Engineer: The target is phosphotransferase system cellobiose-specific component IIA, from Halobacteroidaceae.

Target sequence: MSQQVNLNKVAFNITLHGGNAKDLAHDALKAAKEGNNERAENLLEEAREEFNKGHEVQSQAMKQDDKEDKVYTNMLLAHAMDHLMAAKSEMVLIEELIELHQKVEG

Starting binder: SEEKRERAREFLEEALKSAEEAIEEEAKDAENPEEVFEIAQKIFAITSEKVDEYFDDLDDDDDDEEDKQIILIIILEEILALANRIVKKLRRQ

The two are predicted to dock like this:
Amino acid sequence: MSQQVNLNKVAFNITLHGGNAKDLAHDALKAAKEGNNERAENLLEEAREEFNKGHEVQSQAMKQDDKEDKVYTNMLLAHAMDHLMAAKSEMVLIEELIELHQKVEG
Amino acid sequence: SEEKRERAREFLEEALKSAEEAIEEEAKDAENPEEVFEIAQKIFAITSEKVDEYFDDLDDDDDDEEDKQIILIIILEEILALANRIVKKLRRQ
Repeated sequence: MSQQVNLNKVAFNITLHGGNAKDLAHDALKAAKEGNNERAENLLEEAREEFNKGHEVQSQAMKQDDKEDKVYTNMLLAHAMDHLMAAKSEMVLIEELIELHQKVEG
Repeated sequence: SEEKRERAREFLEEALKSAEEAIEEEAKDAENPEEVFEIAQKIFAITSEKVDEYFDDLDDDDDDEEDKQIILIIILEEILALANRIVKKLRRQ
């Protein structure tokens, strides 16, 4: 009971931070398209901070579950971890799009 | 079975409605995004306990566990979508 409640809370927090990171990265791309490269870089840094928070939550959950592999077989948690990694993938692509946009404009 | 699937769908609809109403009510006076997300987390925890109780009262079929986890994923996504809509309104004010 309490261990399952903890995994649900973990999944919520991972998904929350991943979503925030993704949204901040998209805001950074918008700022870069508007020519505000300083704001774009600040928003990317905020996105990285949010991703790191989600990753830390994930890392702590896996550390506590190393004997029974409950983290790996919980679909809700697997969904949350996939969401976080998708957010990371979007951040990497957005960073490349910003760099490309700066080259074209530069 | 189709009757079992229909009952689970009705449970999900009622659980979501209750969770969304609770979030809307508790977040009425929220002044910042952090308060909204804390409320959403609390309501998700309460709602996920209701999901556990619902499936504990059924047969111990392996399909029931998969259905439970799918329902939890749906509830998580809907609660965060609502929380984000509320936060977006706060930031526009």

Analyst: All structures and binding outcomes here are predictions from modelled complexes, not measurements.

Engineer: Do the binder edits Glu77Lys and Leu80Arg weaken or strengthen association with the target?

Analyst: They weaken the predicted association, so the starting design remains the baseline. On the binder's third helix, Lys77 touches target His79 without Glu77's hydrogen bond. Arg80 gains a salt bridge to target Asp23 but gives up leucine's contact with target Phe12. The new charge pair apparently cannot repay those losses.

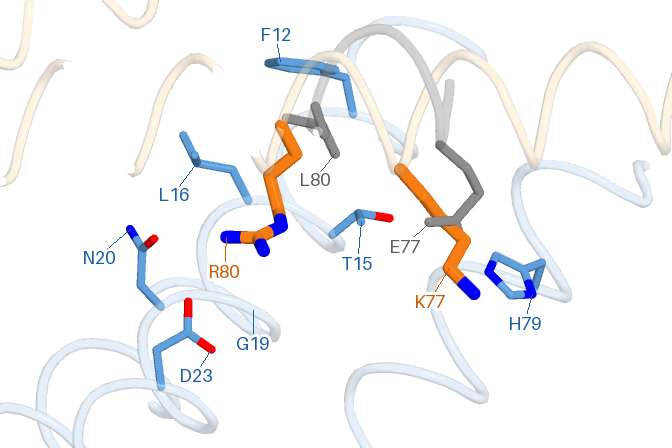
Leu80Arg and Glu77Lys, with old side chains gray, new ones orange, and target residues including Phe12, Asp23 and His79 blue. Only one of the repeated predictions is pictured each time, with dashes for its possible hydrogen bonds; the text follows the consensus of the predictions, so the two can differ.

Engineer: Tighter or looser binding after Ala40Leu and Leu80Tyr?

Analyst: Much looser, as modelled, so both are dropped. Both original residues touch target Phe12, and larger ones may crowd it, but there is no reliable bound structure to confirm that.

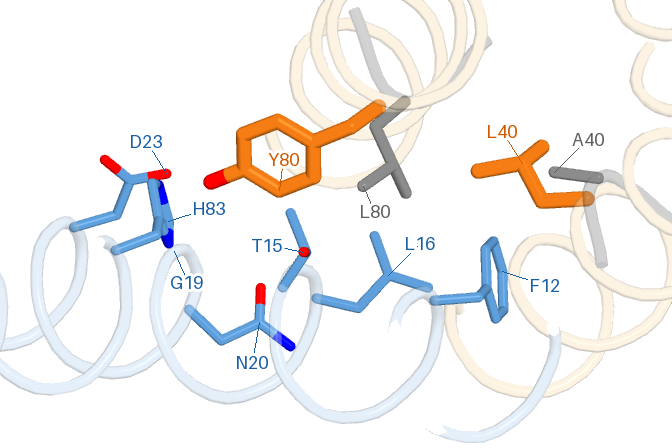
Leu80Tyr and Ala40Leu with target Phe12, Thr15 and Leu16.

Engineer: Would Gln41Glu and Leu76Ile strengthen the binder's grip?

Analyst: Yes, predicted binding strengthens, and both enter the baseline. Glu41, on the binder's second helix, keeps glutamine's contacts with target Phe12 and Asn13, while its negative charge adds a salt bridge to target Lys9. Binder Ile76 retains target Phe12, Thr15 and Leu76 and also reaches Ala11. Either the charge pair or the reshaped hydrophobic packing could be responsible.

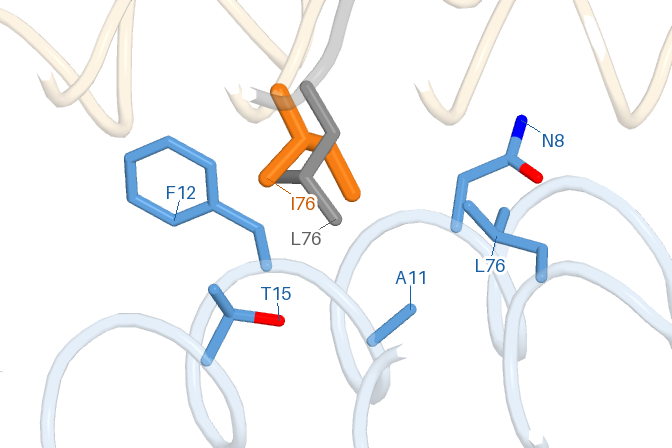
Binder Leu76Ile with target Ala11, Phe12, Thr15 and Leu76.

Engineer: Do Lys42Glu and Ala45Leu favour binding or disfavour it?

Analyst: They favour it in the model, and both are carried forward. Binder position 42 has no lasting target contact before or after. Leu45 reaches target Asn8 and Lys9, where alanine has no steady hold. That added packing is a plausible cause, though this step doesn't separate the edits, and binder Glu41 loses its hydrogen bond to target Asn13.

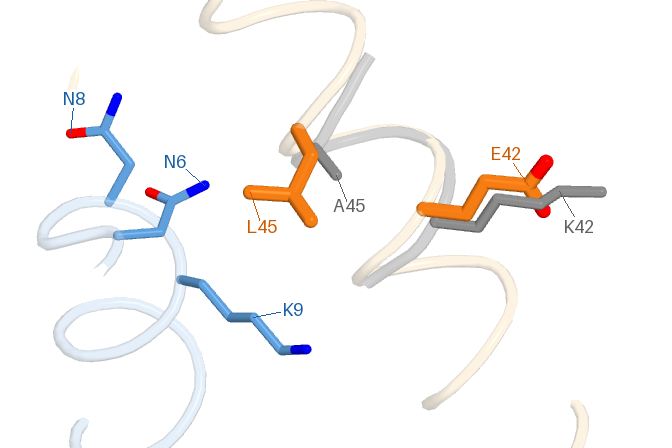
Ala45Leu and Lys42Glu with target Asn6, Asn8 and Lys9.

Engineer: What is your verdict on Glu41Val with Leu80Ile: a help, a hindrance, or neither?

Analyst: A predicted hindrance, so the baseline stands. Binder Val41 still lies against target Lys9 and Phe12 but cannot form the salt bridge. Ile80 has the same partners as leucine, which points to the lost charge, although altered branching may also matter.

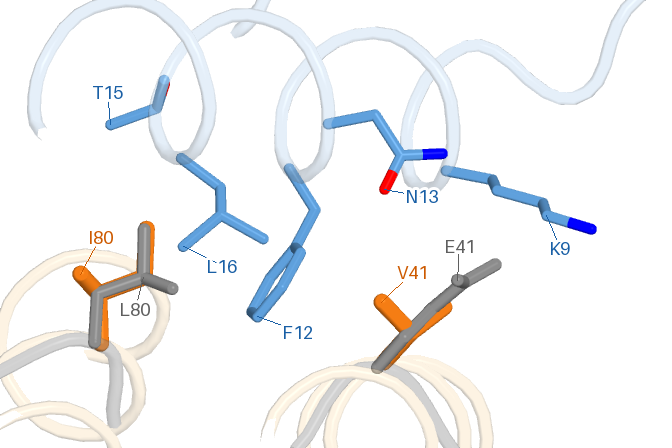
Leu80Ile and Glu41Val with target Lys9, Phe12, Thr15 and Leu16.

Engineer: Do Ala40Phe and Leu80Lys weaken or strengthen the association?

Analyst: They greatly weaken it in the prediction, and neither stays. Binder Phe40 makes fuller contact with target Phe12, but Lys80 leaves target Phe12 and Leu16 and hydrogen-bonds to His83. A charged side chain probably covers that hydrophobic patch poorly.

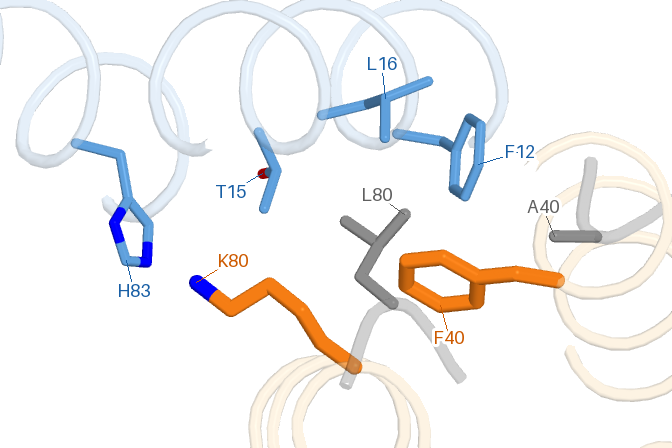
Leu80Lys and Ala40Phe with target Phe12, Leu16 and His83.

Engineer: Tighter or looser after Glu41Ala, Leu45Phe and Glu66Arg?

Analyst: Looser, by prediction, leaving the baseline unchanged. Binder Ala41 loses the salt bridge, Phe45 shifts from target Asn8 and Lys9 to Asn6, and Arg66 only grazes target Met75, where glutamate rests against it. Any of these could contribute.

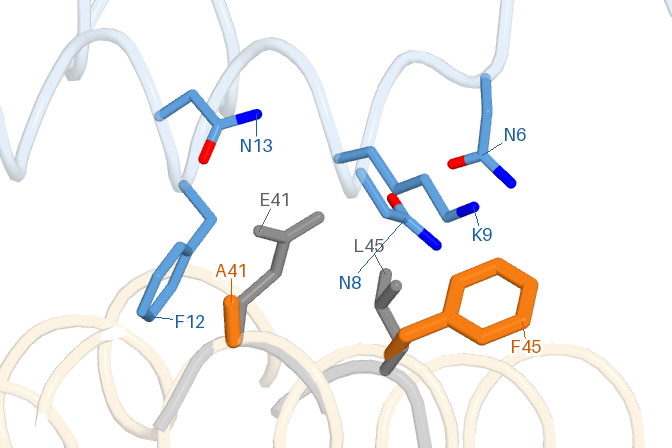
Glu41Ala and Leu45Phe with target Asn6, Asn8, Lys9 and Phe12.

Engineer: Would Glu41Lys, Leu45Ile and Ile76Leu strengthen the grip?

Analyst: No, computed binding stays roughly where it is, and so does the baseline. Binder Ile45 and Leu76 keep their predecessors' partners. Lys41 loses the bridge to target Lys9 but hydrogen-bonds to target Asn13, while binder Ser48 bonds to target Asn8. These may compensate, so the salt bridge appears dispensable in this combination.

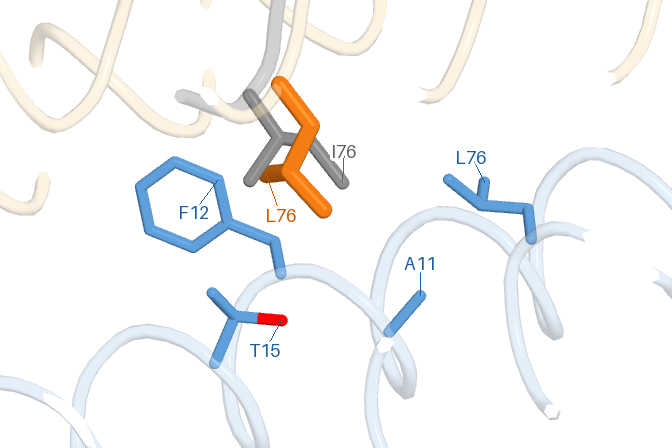
Binder Ile76Leu with target Ala11, Phe12, Thr15 and Leu76.

Engineer: Do Phe44Tyr and Ile73Leu favour binding or disfavour it?

Analyst: They disfavour it, as modelled, and are set aside. Binder Tyr44 keeps target Asn8 and Phe12 and adds a hydrogen bond to the Asn8 backbone, while Leu73 still meets target Leu76 and His79. However, binder Glu41 and Leu45 lose packing against target Lys9 and Asn8, respectively. Accommodating the hydroxyl may unsettle its neighbours.

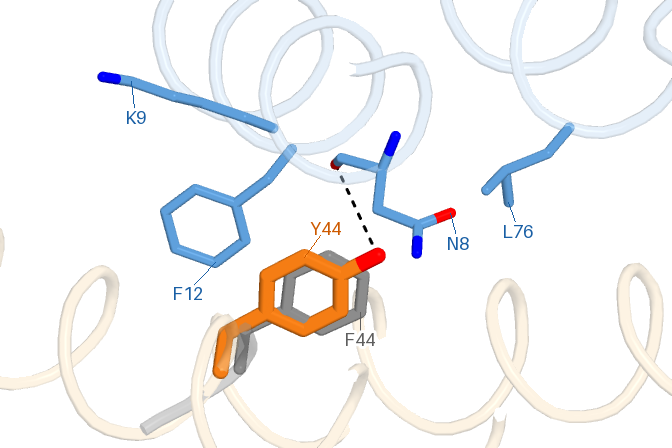
Phe44Tyr with target Asn8, Lys9 and Phe12.

Engineer: Are Phe44Ile and Gln69Asn a help, a hindrance, or neither?

Analyst: A large predicted hindrance, so neither is kept. In the baseline, binder Phe44 covers target Asn8 and Phe12, and Gln69 hydrogen-bonds to the backbone of target Met75 and Leu76. Smaller side chains might fall short at both sites, but the variant's placement is too uncertain to tell.

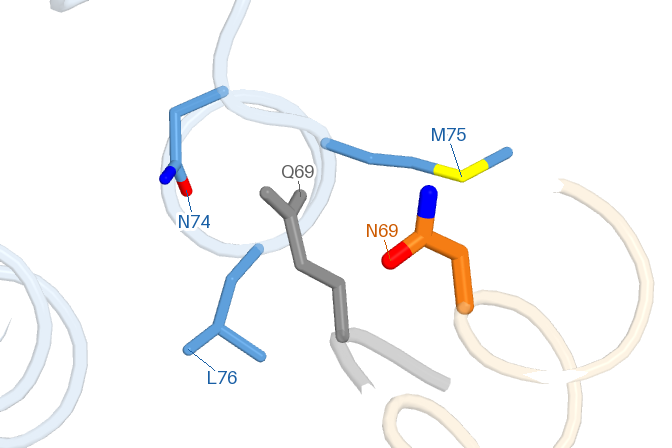
Gln69Asn with target Asn74, Met75 and Leu76.

Engineer: Do Glu41Phe, Asp52Phe and Leu80Tyr weaken or strengthen the association?

Analyst: They sharply weaken the computed association, and the baseline holds. No dependable complex emerges. Binder Asp52 only skims target Asn8 beforehand, whereas replacing Glu41 removes the charge that pairs with target Lys9. Tyr80 features in a second severe loss, hinting at a poor fit, though it is never changed alone.

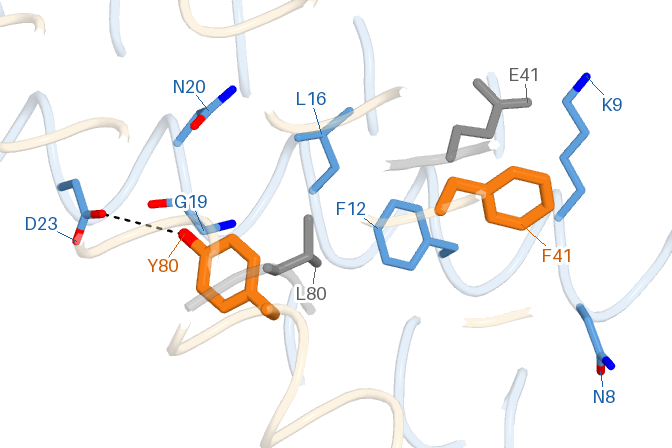
Leu80Tyr and Glu41Phe with target Lys9, Phe12 and Leu16.

Engineer: Tighter or looser after Phe37Met and Glu77Ala?

Analyst: Neither, really, in the prediction, so the baseline is retained. Binder Met37 keeps target Leu16 but loses Asn20, and Ala77 gives up hydrogen bonds to target His79 and His83. Those bonds may contribute little, unless methionine offsets their loss.

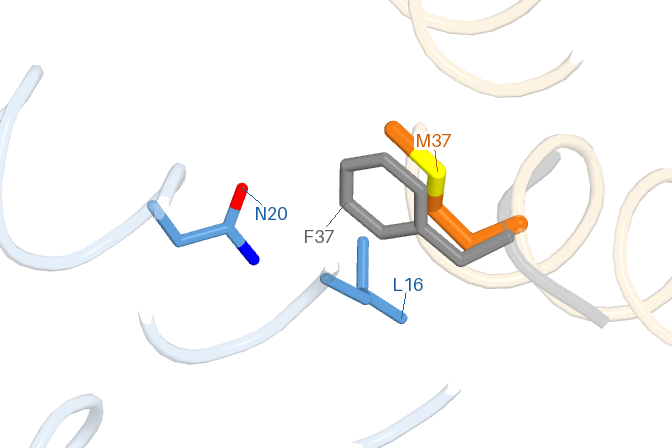
Phe37Met with target Leu16 and Asn20.

Engineer: Would Leu45Met and Ile76Phe strengthen the grip?

Analyst: No, the modelled grip is far weaker, and both are discarded. Binder Met45 trades target Asn8 for Asn6. Phe76 keeps isoleucine's partners and adds target His79, but binder Gln69, Ile70 and Leu72 lose contacts with target Met75 or Leu76. The bulky ring may prop the third helix away from that patch.

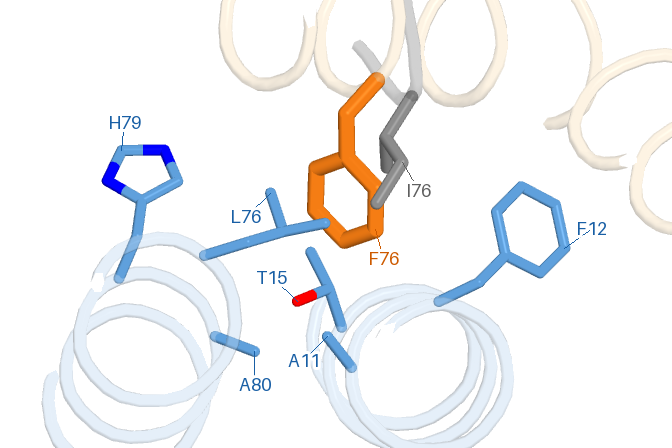
Binder Ile76Phe with target Ala11, Phe12, Leu76 and His79.

Engineer: Do Ala40Met, Ile73Ser and Glu77Ser favour binding or disfavour it?

Analyst: They strongly disfavour predicted binding, so none is adopted. Binder Met40 gains packing against target Phe12, but Ser73 loses nearly all of isoleucine's contact with target Leu76 and His79, and Ser77 loses the histidine bonds. Since alanine at 77 appears tolerable, the missing hydrophobic bulk at 73 is a likelier cause, possibly alongside crowding at 40.

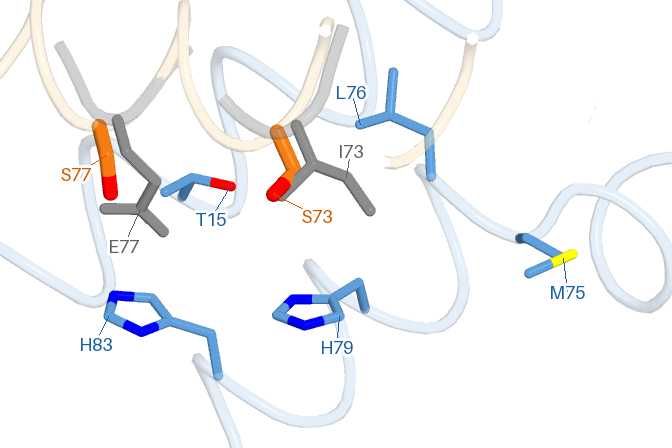
Ile73Ser and Glu77Ser with target Leu76, His79 and His83.

Engineer: Your verdict on Ser48Ala, Glu77Asp and Asn84Arg: a help, a hindrance, or neither?

Analyst: A predicted help, and all three join the baseline. Binder Asn84 hardly reaches the target, but the long, positive Arg84 forms a salt bridge with target Asp23, lies over Gly19 and hydrogen-bonds to the backbone of Thr15 and Leu16. Binder Asp77 keeps the histidine bonds and adds packing against target His79, while position 48 stays marginal. Arginine plausibly contributes most, reaching target Asp23 without sacrificing binder Leu80, but its effect isn't isolated.

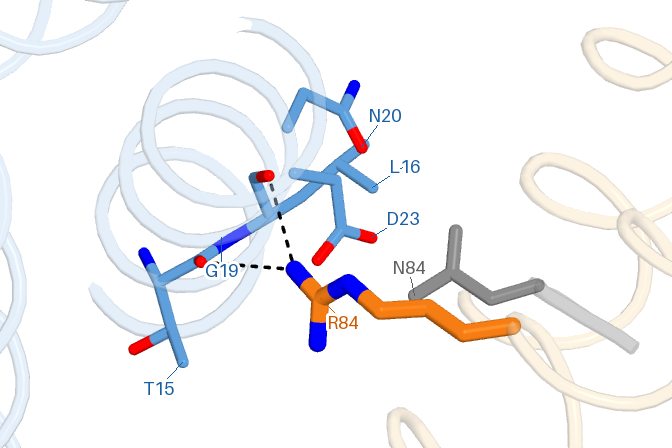
Asn84Arg with target Thr15, Leu16, Gly19 and Asp23.

Engineer: Do Leu45Phe and Gln69Pro weaken or strengthen the association?

Analyst: They weaken it in the model, so the baseline stays. Binder Phe45 keeps target Lys9 but loses Asn8. Pro69 still touches target Met75 but lacks glutamine's hydrogen bond to the target Leu76 backbone, and proline may also strain the helix.

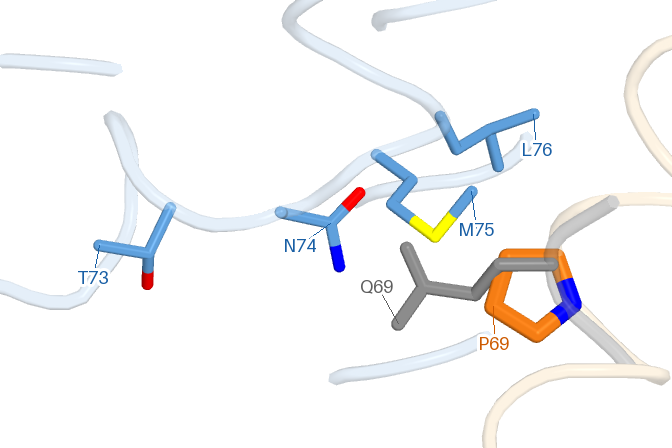
Gln69Pro with target Asn74, Met75 and Leu76.

Engineer: Tighter or looser after Ile73Gly and Leu80Phe?

Analyst: Looser, as computed, and neither is kept. Lacking a side chain, binder Gly73 largely lets go of target Met75, Leu76 and His79. Phe80 moves off target Phe12 and Thr15 toward Gly19, and binder Arg84 loses its bonds to the target backbone, perhaps displaced by the ring.

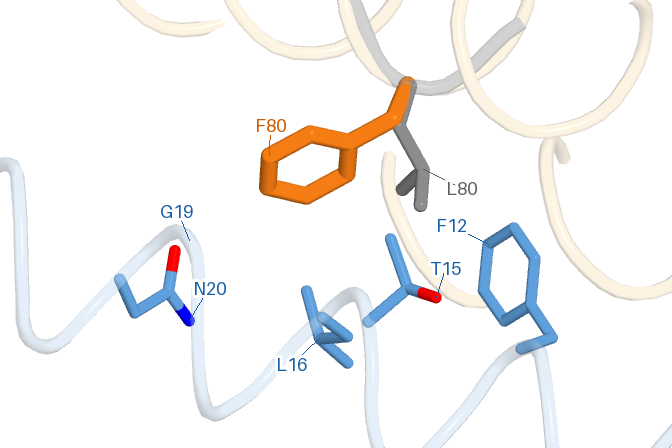
Leu80Phe with target Phe12, Thr15, Leu16 and Gly19.

Engineer: Which design is best overall?

Analyst: The baseline carrying Gln41Glu, Lys42Glu, Ala45Leu, Ser48Ala, Leu76Ile, Glu77Asp and Asn84Arg. It is predicted to bind far better than the start, with a confidently modelled interface.

Final binder: SEEKRERAREFLEEALKSAEEAIEEEAKDAENPEEVFEIAEEIFLITAEKVDEYFDDLDDDDDDEEDKQIILIIIIDEILALARRIVKKLRRQ

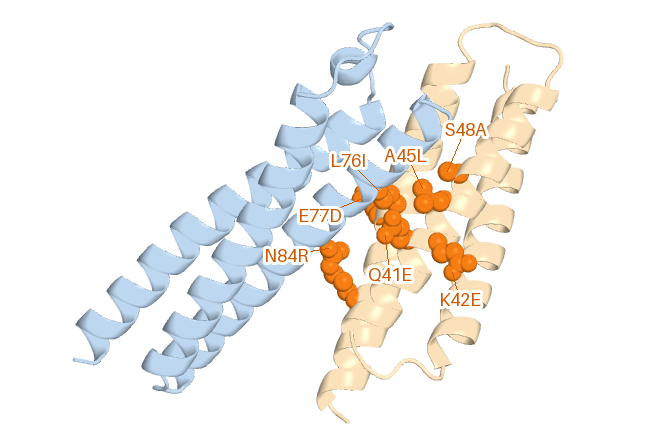
The final complex, with target pale blue, binder pale orange and side chains that differ from the start as orange spheres.

Engineer: What does this target want from a binder?

Analyst: The predictions favour closely fitted hydrophobic side chains: binder Phe44, Ile76 or Leu76, and Leu80 around target Phe12; binder Ile73 against target Met75, Leu76 and His79; and binder Leu45, or perhaps isoleucine, beside target Asn8 and Lys9.

Around that core, they favour polar groups that reach a partner: binder Gln69 to the target backbone, Arg84 to target Asp23 and, less strictly, Glu41 to target Lys9 and Asp77 to target His79 and His83.

They argue against charged or aromatic residues at binder position 80, phenylalanine at 45 or 76, enlarging Ala40, and shortening Gln69 or Ile73. These preferences are inferred from combined edits, but new contacts repeatedly fail to improve predicted binding when existing core packing is lost.